An arginine on an arginine-rich helix lay at the heart of the site, where two aspartates and two leucines of the starting antibody Fv met it. The target was a winged helix-turn-helix transcriptional regulator from Streptomyces.

Target sequence: MAEYEWQRIARTVEEEIRSGRIPPGGALSSITRMAETYGVADRTIRRALRDLRERGLIETLPHKGSFVVDVLPPVDPPGSGVV

Starting antibody: VH: EVQLVESGGGLVQPGGSLRLSCAASGFDFSEYLMNWVRQAPGKGLEWVGEIGDILDPDTTHYAESVKGRFTISRDDSKNSLYLQMNSLKTEDTAVYYCARDPLPLGRRRRPYDDMDPWGQGTTVTVSS VL: DIVMTQTPLSLSVTPGQPASISCKSSQSLSDGDPVTDLNWVLQKPGQSPQRLIYEASNRDSGVPDRFSGSGSGTDFTLKISRVEAEDVGVYYCMQNYKLSTFGQGTKLEIK

Co-folded model of the target and the binder:
Amino acid sequence: MAEYEWQRIARTVEEEIRSGRIPPGGALSSITRMAETYGVADRTIRRALRDLRERGLIETLPHKGSFVVDVLPPVDPPGSGVV
Amino acid sequence: EVQLVESGGGLVQPGGSLRLSCAASGFDFSEYLMNWVRQAPGKGLEWVGEIGDILDPDTTHYAESVKGRFTISRDDSKNSLYLQMNSLKTEDTAVYYCARDPLPLGRRRRPYDDMDPWGQGTTVTVSS
Amino acid sequence: DIVMTQTPLSLSVTPGQPASISCKSSQSLSDGDPVTDLNWVLQKPGQSPQRLIYEASNRDSGVPDRFSGSGSGTDFTLKISRVEAEDVGVYYCMQNYKLSTFGQGTKLEIK
Repeated sequence: MAEYEWQRIARTVEEEIRSGRIPPGGALSSITRMAETYGVADRTIRRALRDLRERGLIETLPHKGSFVVDVLPPVDPPGSGVV
Repeated sequence: EVQLVESGGGLVQPGGSLRLSCAASGFDFSEYLMNWVRQAPGKGLEWVGEIGDILDPDTTHYAESVKGRFTISRDDSKNSLYLQMNSLKTEDTAVYYCARDPLPLGRRRRPYDDMDPWGQGTTVTVSS
Repeated sequence: DIVMTQTPLSLSVTPGQPASISCKSSQSLSDGDPVTDLNWVLQKPGQSPQRLIYEASNRDSGVPDRFSGSGSGTDFTLKISRVEAEDVGVYYCMQNYKLSTFGQGTKLEIK
């Protein structure tokens, strides 16, 4: 099943978070840098980051950036985001 | 109810300055990228610029016609959007609207995502 | 910049008849997602703009179901199944996929 680009980006970032490549308290790249990295519009990155924030994986501090939470939530059940 | 209310318009001479304000209510203001849009008399809608949401609230972009002269800012604690206009020209004469940028839907649709994101406008007249 | 081209620029319709407005973008308005950053805005005479449709096909609250939006990629359409007198005004398409841009507008009149 093909993923939408924003879903793939959210999953990729979640994998980096859960693997510890972006550790608890670690900062995410800026929206502009992420858009360049993934080859998408800024809106697609905003969409992915909104999903990660809604699921409790990151928190955003205004004027500071987005950061991995200290205690990660459980992994979502398979099939919860059916396309 | 989603509301955007612009203020601060008026008559100014070329080369002058004005500061417009937009008061927001009825939605989570900090979650939305915000825009200024203008309409010169008898003309269509023209995008003026944008300012980022909670993810990048200091990031702004401008139409080439206003770059270097206009500055957008926001104060999320006051649910307010601002447009500082300097070095005004007669071609800046327009009704100025603030507008909420609709984000693509997430896993959860918010109750106000299908409400009108436009304000009523404030008139700026630049005349010598 | 993404150029938005509307056709026709003017439309005169008998009440009760359908109307169709085309909007074409100079590049795709999505990264391959079904969500398309295309909006339709109506400005009635003497009024502020009001959004009718967002994400190509989603009607805003309070917008009559005789309005429908469709399209993807670069080709988009707004349809009014039965034009009424209150539908008079200028219709704009607008993209917010990247830095926002508007079409030229389509003036709808009743004949």

All structures and binding effects here were predicted by computation, not measured in a laboratory. Numbering is sequential along each chain. Antibody residues are marked heavy-chain or light-chain, and unmarked residues belong to the target. Each design was built on and compared with the best so far, called the reference.

Changing heavy-chain L to E at position 55 and R to D at position 110 was predicted to hurt binding badly. The new acids formed salt bridges with R53 and R50, but the leucine's packing against I31 and R46 disappeared, as did the arginine's bridge to E54. Charge may have been a poor substitute for nonpolar contact, though neither change was isolated.

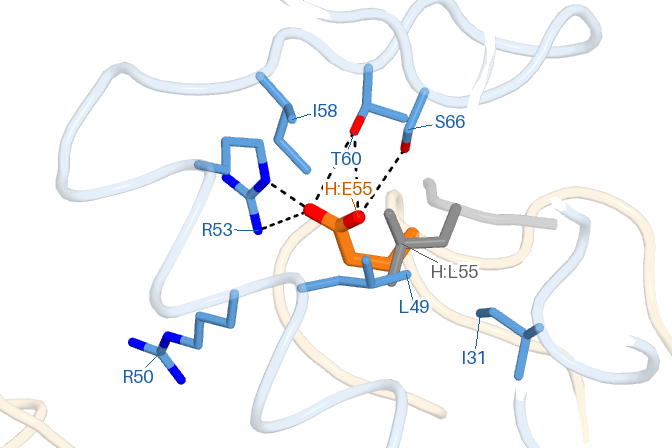
Heavy-chain L to E at position 55, old side chain gray and new orange, with target I31, L49, R53 and T60 in blue. Each close-up shows one of several predicted models, with close polar atoms joined by dashes; the text follows the consensus of the predictions, so the two can differ.

Predicted binding after heavy-chain G to R at position 52 was weaker. The arginine paired with D42, but nearby heavy-chain L55 lost I31, R46 and T60, suggesting that the added bulk disturbed their loop, CDR-H2.

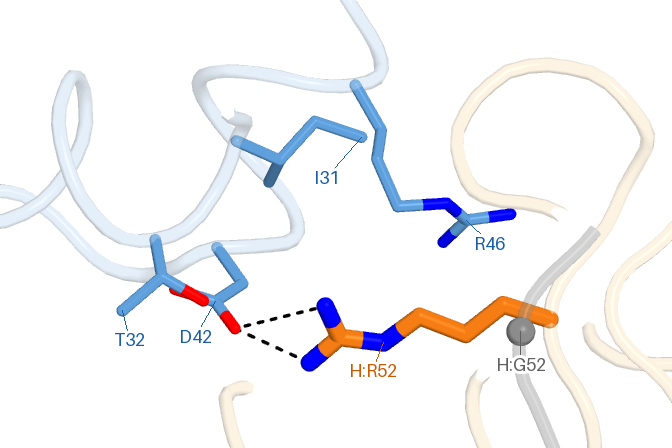
Heavy-chain G to R at position 52, with target D42 and R46.

Heavy-chain P to I at position 104 with light-chain D to E at position 37 was worth a look, because it improved predicted binding. The isoleucine, in CDR-H3, added R46 to its contacts with R43 and R47. The glutamate, one carbon longer than aspartate, bridged R47 as well as R43. Either could have helped, and both entered the reference.

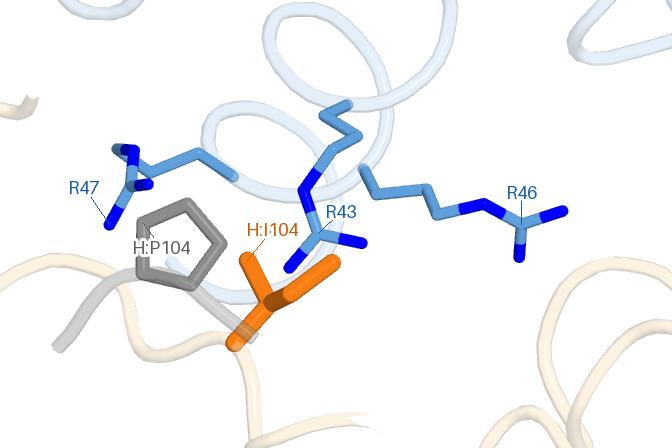
Heavy-chain P to I at position 104, the old binder overlaid on the new pose, with target R43, R46 and R47.

The consequence of heavy-chain E to W at position 31 was greatly weakened predicted binding. This CDR-H1 glutamate had bridged R50 and R53, which tryptophan cannot do. No reliable structure emerged, so that explanation remained an inference.

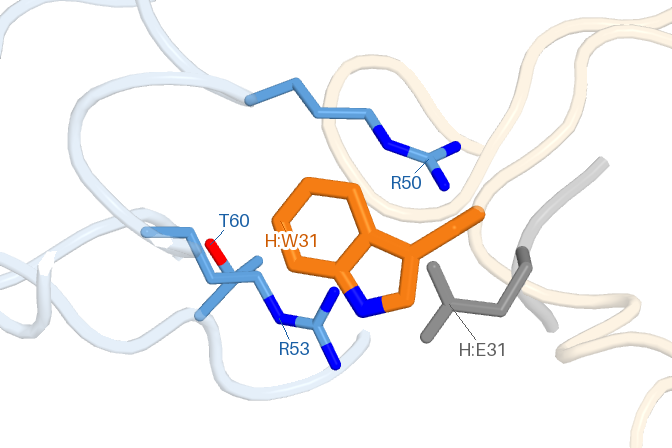
Heavy-chain E to W at position 31, with target R50 and R53.

Engineered into the reference, heavy-chain D to Q at position 53 and light-chain D to A at position 31 loosened predicted binding sharply. The neutral glutamine touched R46 but gave up salt bridges to R46 and R50. The alanine lost hydrogen bonds to T44 and the A41 backbone and made no lasting contact.

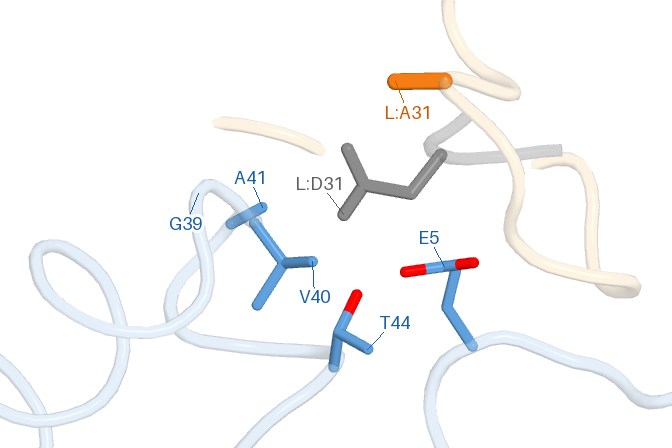
Light-chain D to A at position 31, with target A41 and T44.

Changing heavy-chain G to R at position 106 and light-chain K to W at position 98 hurt modelled binding. The arginine lay against W6, but the glycine's backbone hydrogen bond to E54 was gone. The tryptophan only grazed D42, whereas the lysine had rested on A41.

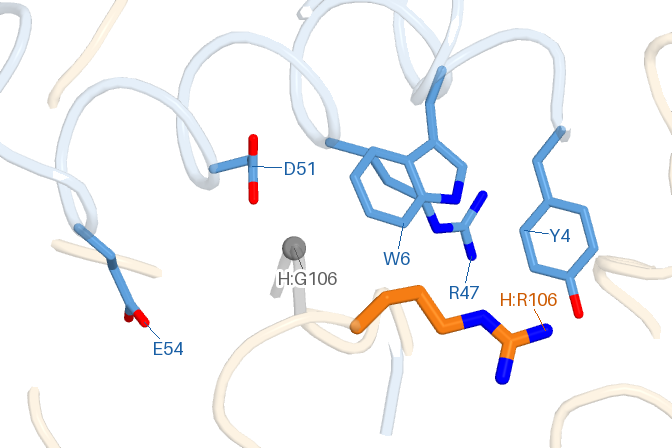
Heavy-chain G to R at position 106, with target W6 and E54.

Binding after heavy-chain L to Y at position 55 was computed to be weaker. The tyrosine hydrogen-bonded to R53 and touched T60 but left I31, R46 and L49. Its hydroxyl may have drawn the ring away from the nonpolar patch.

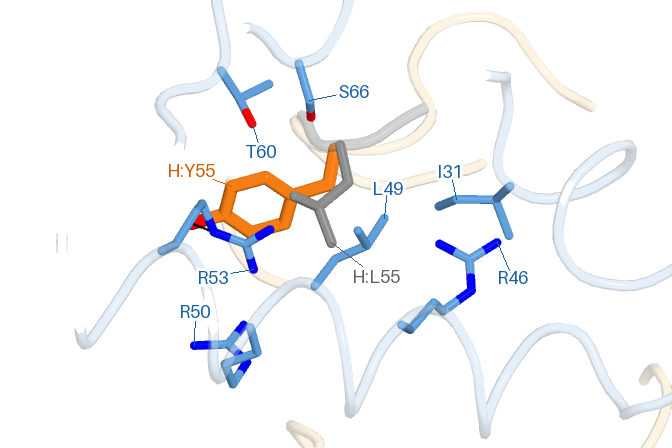
Heavy-chain L to Y at position 55, with target I31, L49 and R53.

Heavy-chain L to F at position 55 deserved attention, because it improved predicted binding. Phenylalanine kept I31 and L49, released R46, and added R50, R53 and T60. Lacking tyrosine's hydroxyl, the ring could apparently cover both the nonpolar patch and the neighbouring arginines. This design became the reference.

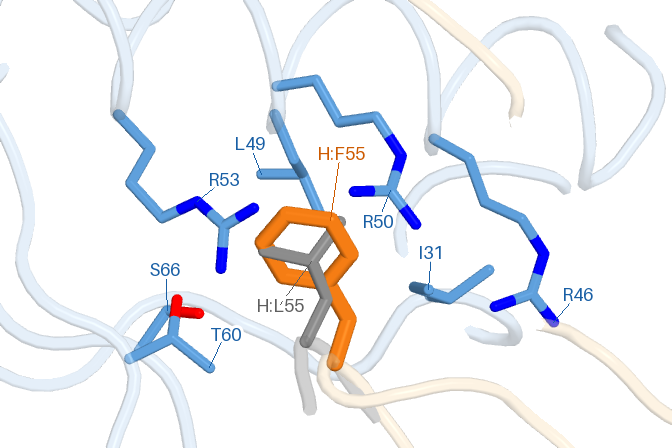
Heavy-chain L to F at position 55, with target I31, L49, R50, R53 and T60.

The result of heavy-chain E to Y at position 31 with light-chain P to I at position 34 was weakened predicted binding. The isoleucine touched Y4 as proline had. The tyrosine stayed against R50 and R53 but offered a hydrogen bond in place of salt bridges, again suggesting that negative charge mattered there.

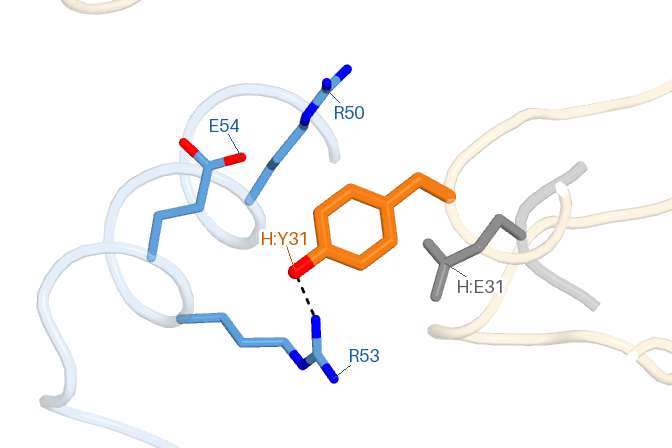
Heavy-chain E to Y at position 31, with target R50 and R53.

Introduced together, heavy-chain F to L at position 55, heavy-chain R to P at position 107 and light-chain V to I at position 35 loosened modelled binding. Proline and isoleucine both reached Y4, but the arginine's bridge to D51 vanished. Leucine gave up R50, R53 and T60, and the earlier comparison suggested that this reversal contributed.

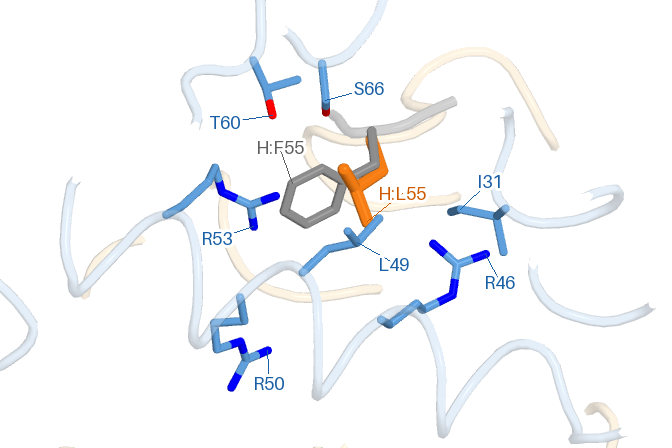
Heavy-chain F to L at position 55, with target I31, L49 and R53.

The light-chain change of Y to M at position 97 was about neutral for predicted binding, and the reference stayed. The CDR-L3 tyrosine had leaned on A41, while methionine merely brushed R43, so the ring appeared dispensable.

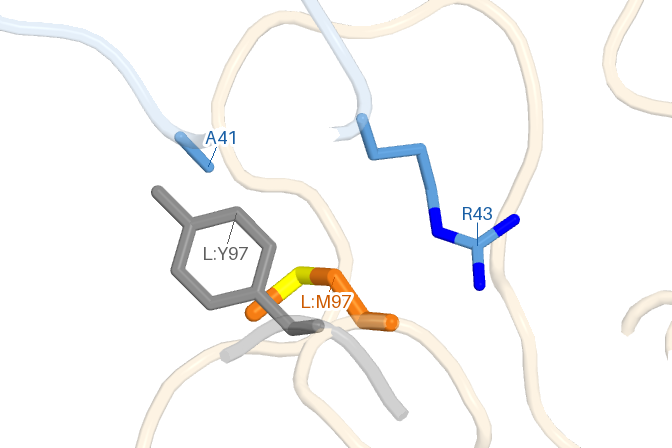
Light-chain Y to M at position 97, with target A41 and R43.

Predicted binding after heavy-chain F to A at position 55 was far weaker. Of the ring's partners, alanine retained only I31. A methyl group was presumably too small to cover this patch, despite being nonpolar.

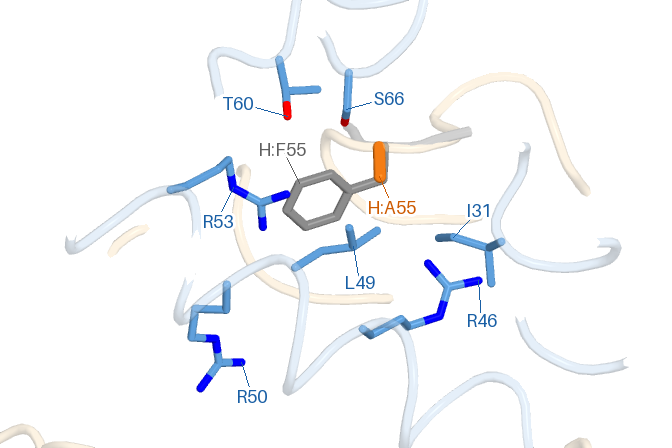
Heavy-chain F to A at position 55, with target I31, L49 and T60.

Heavy-chain D to Y at position 56, heavy-chain R to K at position 107 and light-chain N to Q at position 96 merited a look, because together they severely impaired predicted binding. The original residues had bonded to R46, D51 and R43, respectively. The complex could not be modelled reliably, though losing the acid beside R46 was a plausible cause.

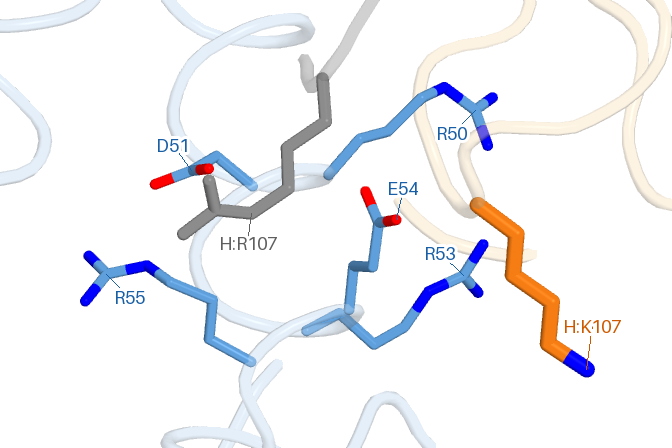
Heavy-chain R to K at position 107, overlaid on the earlier pose, with target D51 and R55.

The consequence of heavy-chain I to P at position 104, with light-chain Y to F at position 97 and K to R at position 98, was strengthened predicted binding. The restored proline lay against R43, R46 and R47 as isoleucine had, and traded a backbone hydrogen bond to R50 for packing. Heavy-chain P102 regained its backbone hydrogen bond to R43, perhaps reflecting a better loop shape. The phenylalanine kept A41, and the arginine settled against it where lysine had made only glancing contact. No single change could be credited, and all three entered the reference.

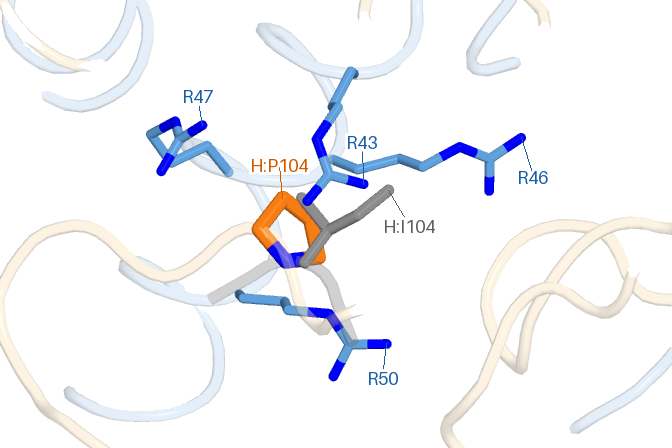
Heavy-chain I to P at position 104, with target R43, R46, R47 and R50.

Engineered into this reference, heavy-chain R to W at position 108 roughly preserved predicted binding and was not kept. The arginine had touched V82, near the target's C-terminus, and tryptophan found no steady partner, so that contact probably mattered little.

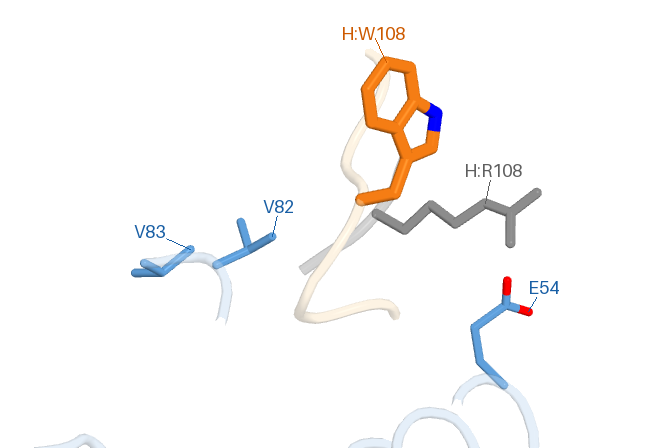
Heavy-chain R to W at position 108, with target E54, V82 and V83.

Changing heavy-chain D to I at position 56, with light-chain E to R at position 37 and F to I at position 97, greatly hurt predicted binding. No trustworthy structure resulted. The two acids had bridged R46, R43 and R47 between them, and the incoming arginine probably faced repulsion as well.

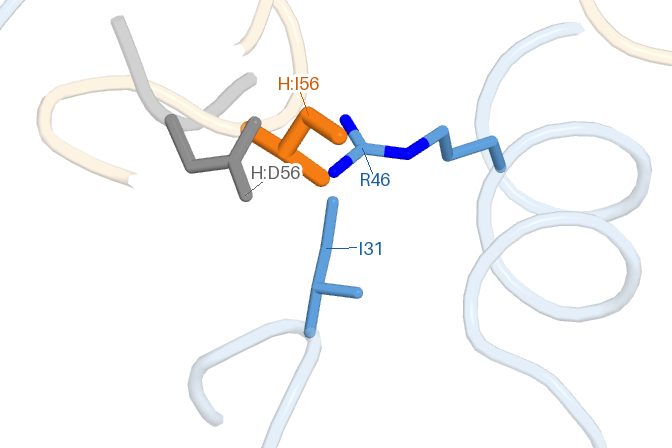
Heavy-chain D to I at position 56, overlaid on the earlier pose, with target I31 and R46.

Computed binding after heavy-chain R to L at position 107 was about the same, leaving the reference unchanged. Leucine touched Y4 instead of W6 and D51. Losing the D51 salt bridge may have been offset by removing a positive charge near R55.

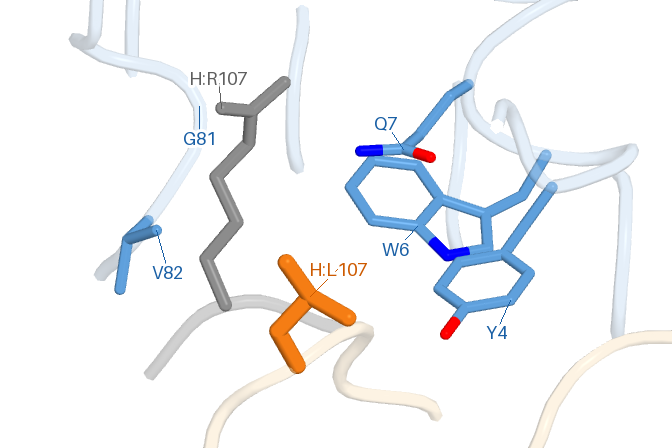
Heavy-chain R to L at position 107, the old binder overlaid on the new pose, with target Y4 and W6.

Heavy-chain D to Q at position 56 and D to H at position 58, with light-chain D to L at position 31, were worth examining, because they severely impaired predicted binding. The aspartates had supplied, respectively, a salt bridge to R46, a hydrogen bond to H63, and hydrogen bonds to A41 and T44. With three changes and no dependable structure, the loss could not be apportioned.

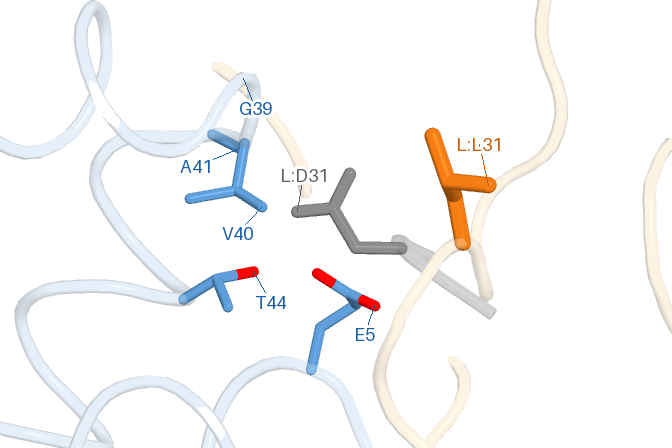
Light-chain D to L at position 31, overlaid on the earlier pose, with target E5, V40, A41 and T44.

The best design overall carried heavy-chain L to F at position 55 and light-chain D to E at position 37, Y to F at position 97 and K to R at position 98. Heavy-chain position 104 had returned to proline. Its interface was modelled confidently, and its predicted binding was far better than the starting antibody's.

Final sequence: VH: EVQLVESGGGLVQPGGSLRLSCAASGFDFSEYLMNWVRQAPGKGLEWVGEIGDIFDPDTTHYAESVKGRFTISRDDSKNSLYLQMNSLKTEDTAVYYCARDPLPLGRRRRPYDDMDPWGQGTTVTVSS VL: DIVMTQTPLSLSVTPGQPASISCKSSQSLSDGDPVTELNWVLQKPGQSPQRLIYEASNRDSGVPDRFSGSGSGTDFTLKISRVEAEDVGVYYCMQNFRLSTFGQGTKLEIK

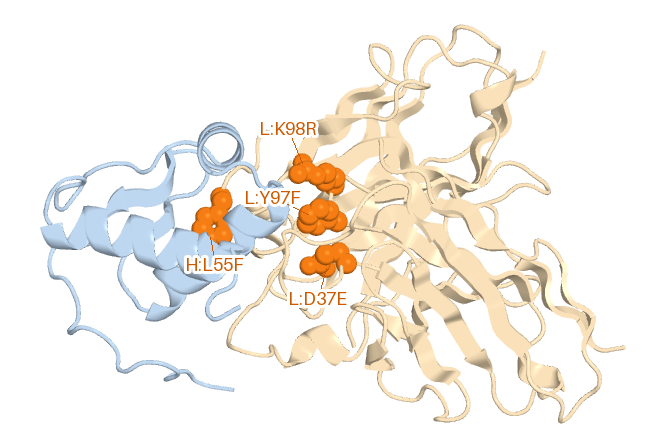
The whole final complex, target pale blue and antibody pale orange, with side chains differing from the start as orange spheres.

The predictions favored acids facing the target's arginines: heavy-chain E31 for R50 and R53, heavy-chain D53 and D56 around R46, and light-chain E37 for R43 and R47. Light-chain D31 added hydrogen bonds to A41 and T44. Of these acids, only heavy-chain E31 was changed alone, so the case for the others was less direct. The clearest preference was for a large nonpolar side chain at heavy-chain position 55, against I31 and L49, where phenylalanine surpassed leucine and both tyrosine and alanine fell short. Proline at heavy-chain position 104 sat comfortably along the helix, while heavy-chain positions 107 and 108 and light-chain position 97 each tolerated a nonpolar replacement. The predictions argued against putting arginine in place of heavy-chain G52, making heavy-chain position 55 small or polar, and removing or reversing the negative charges along the arginine-rich helix.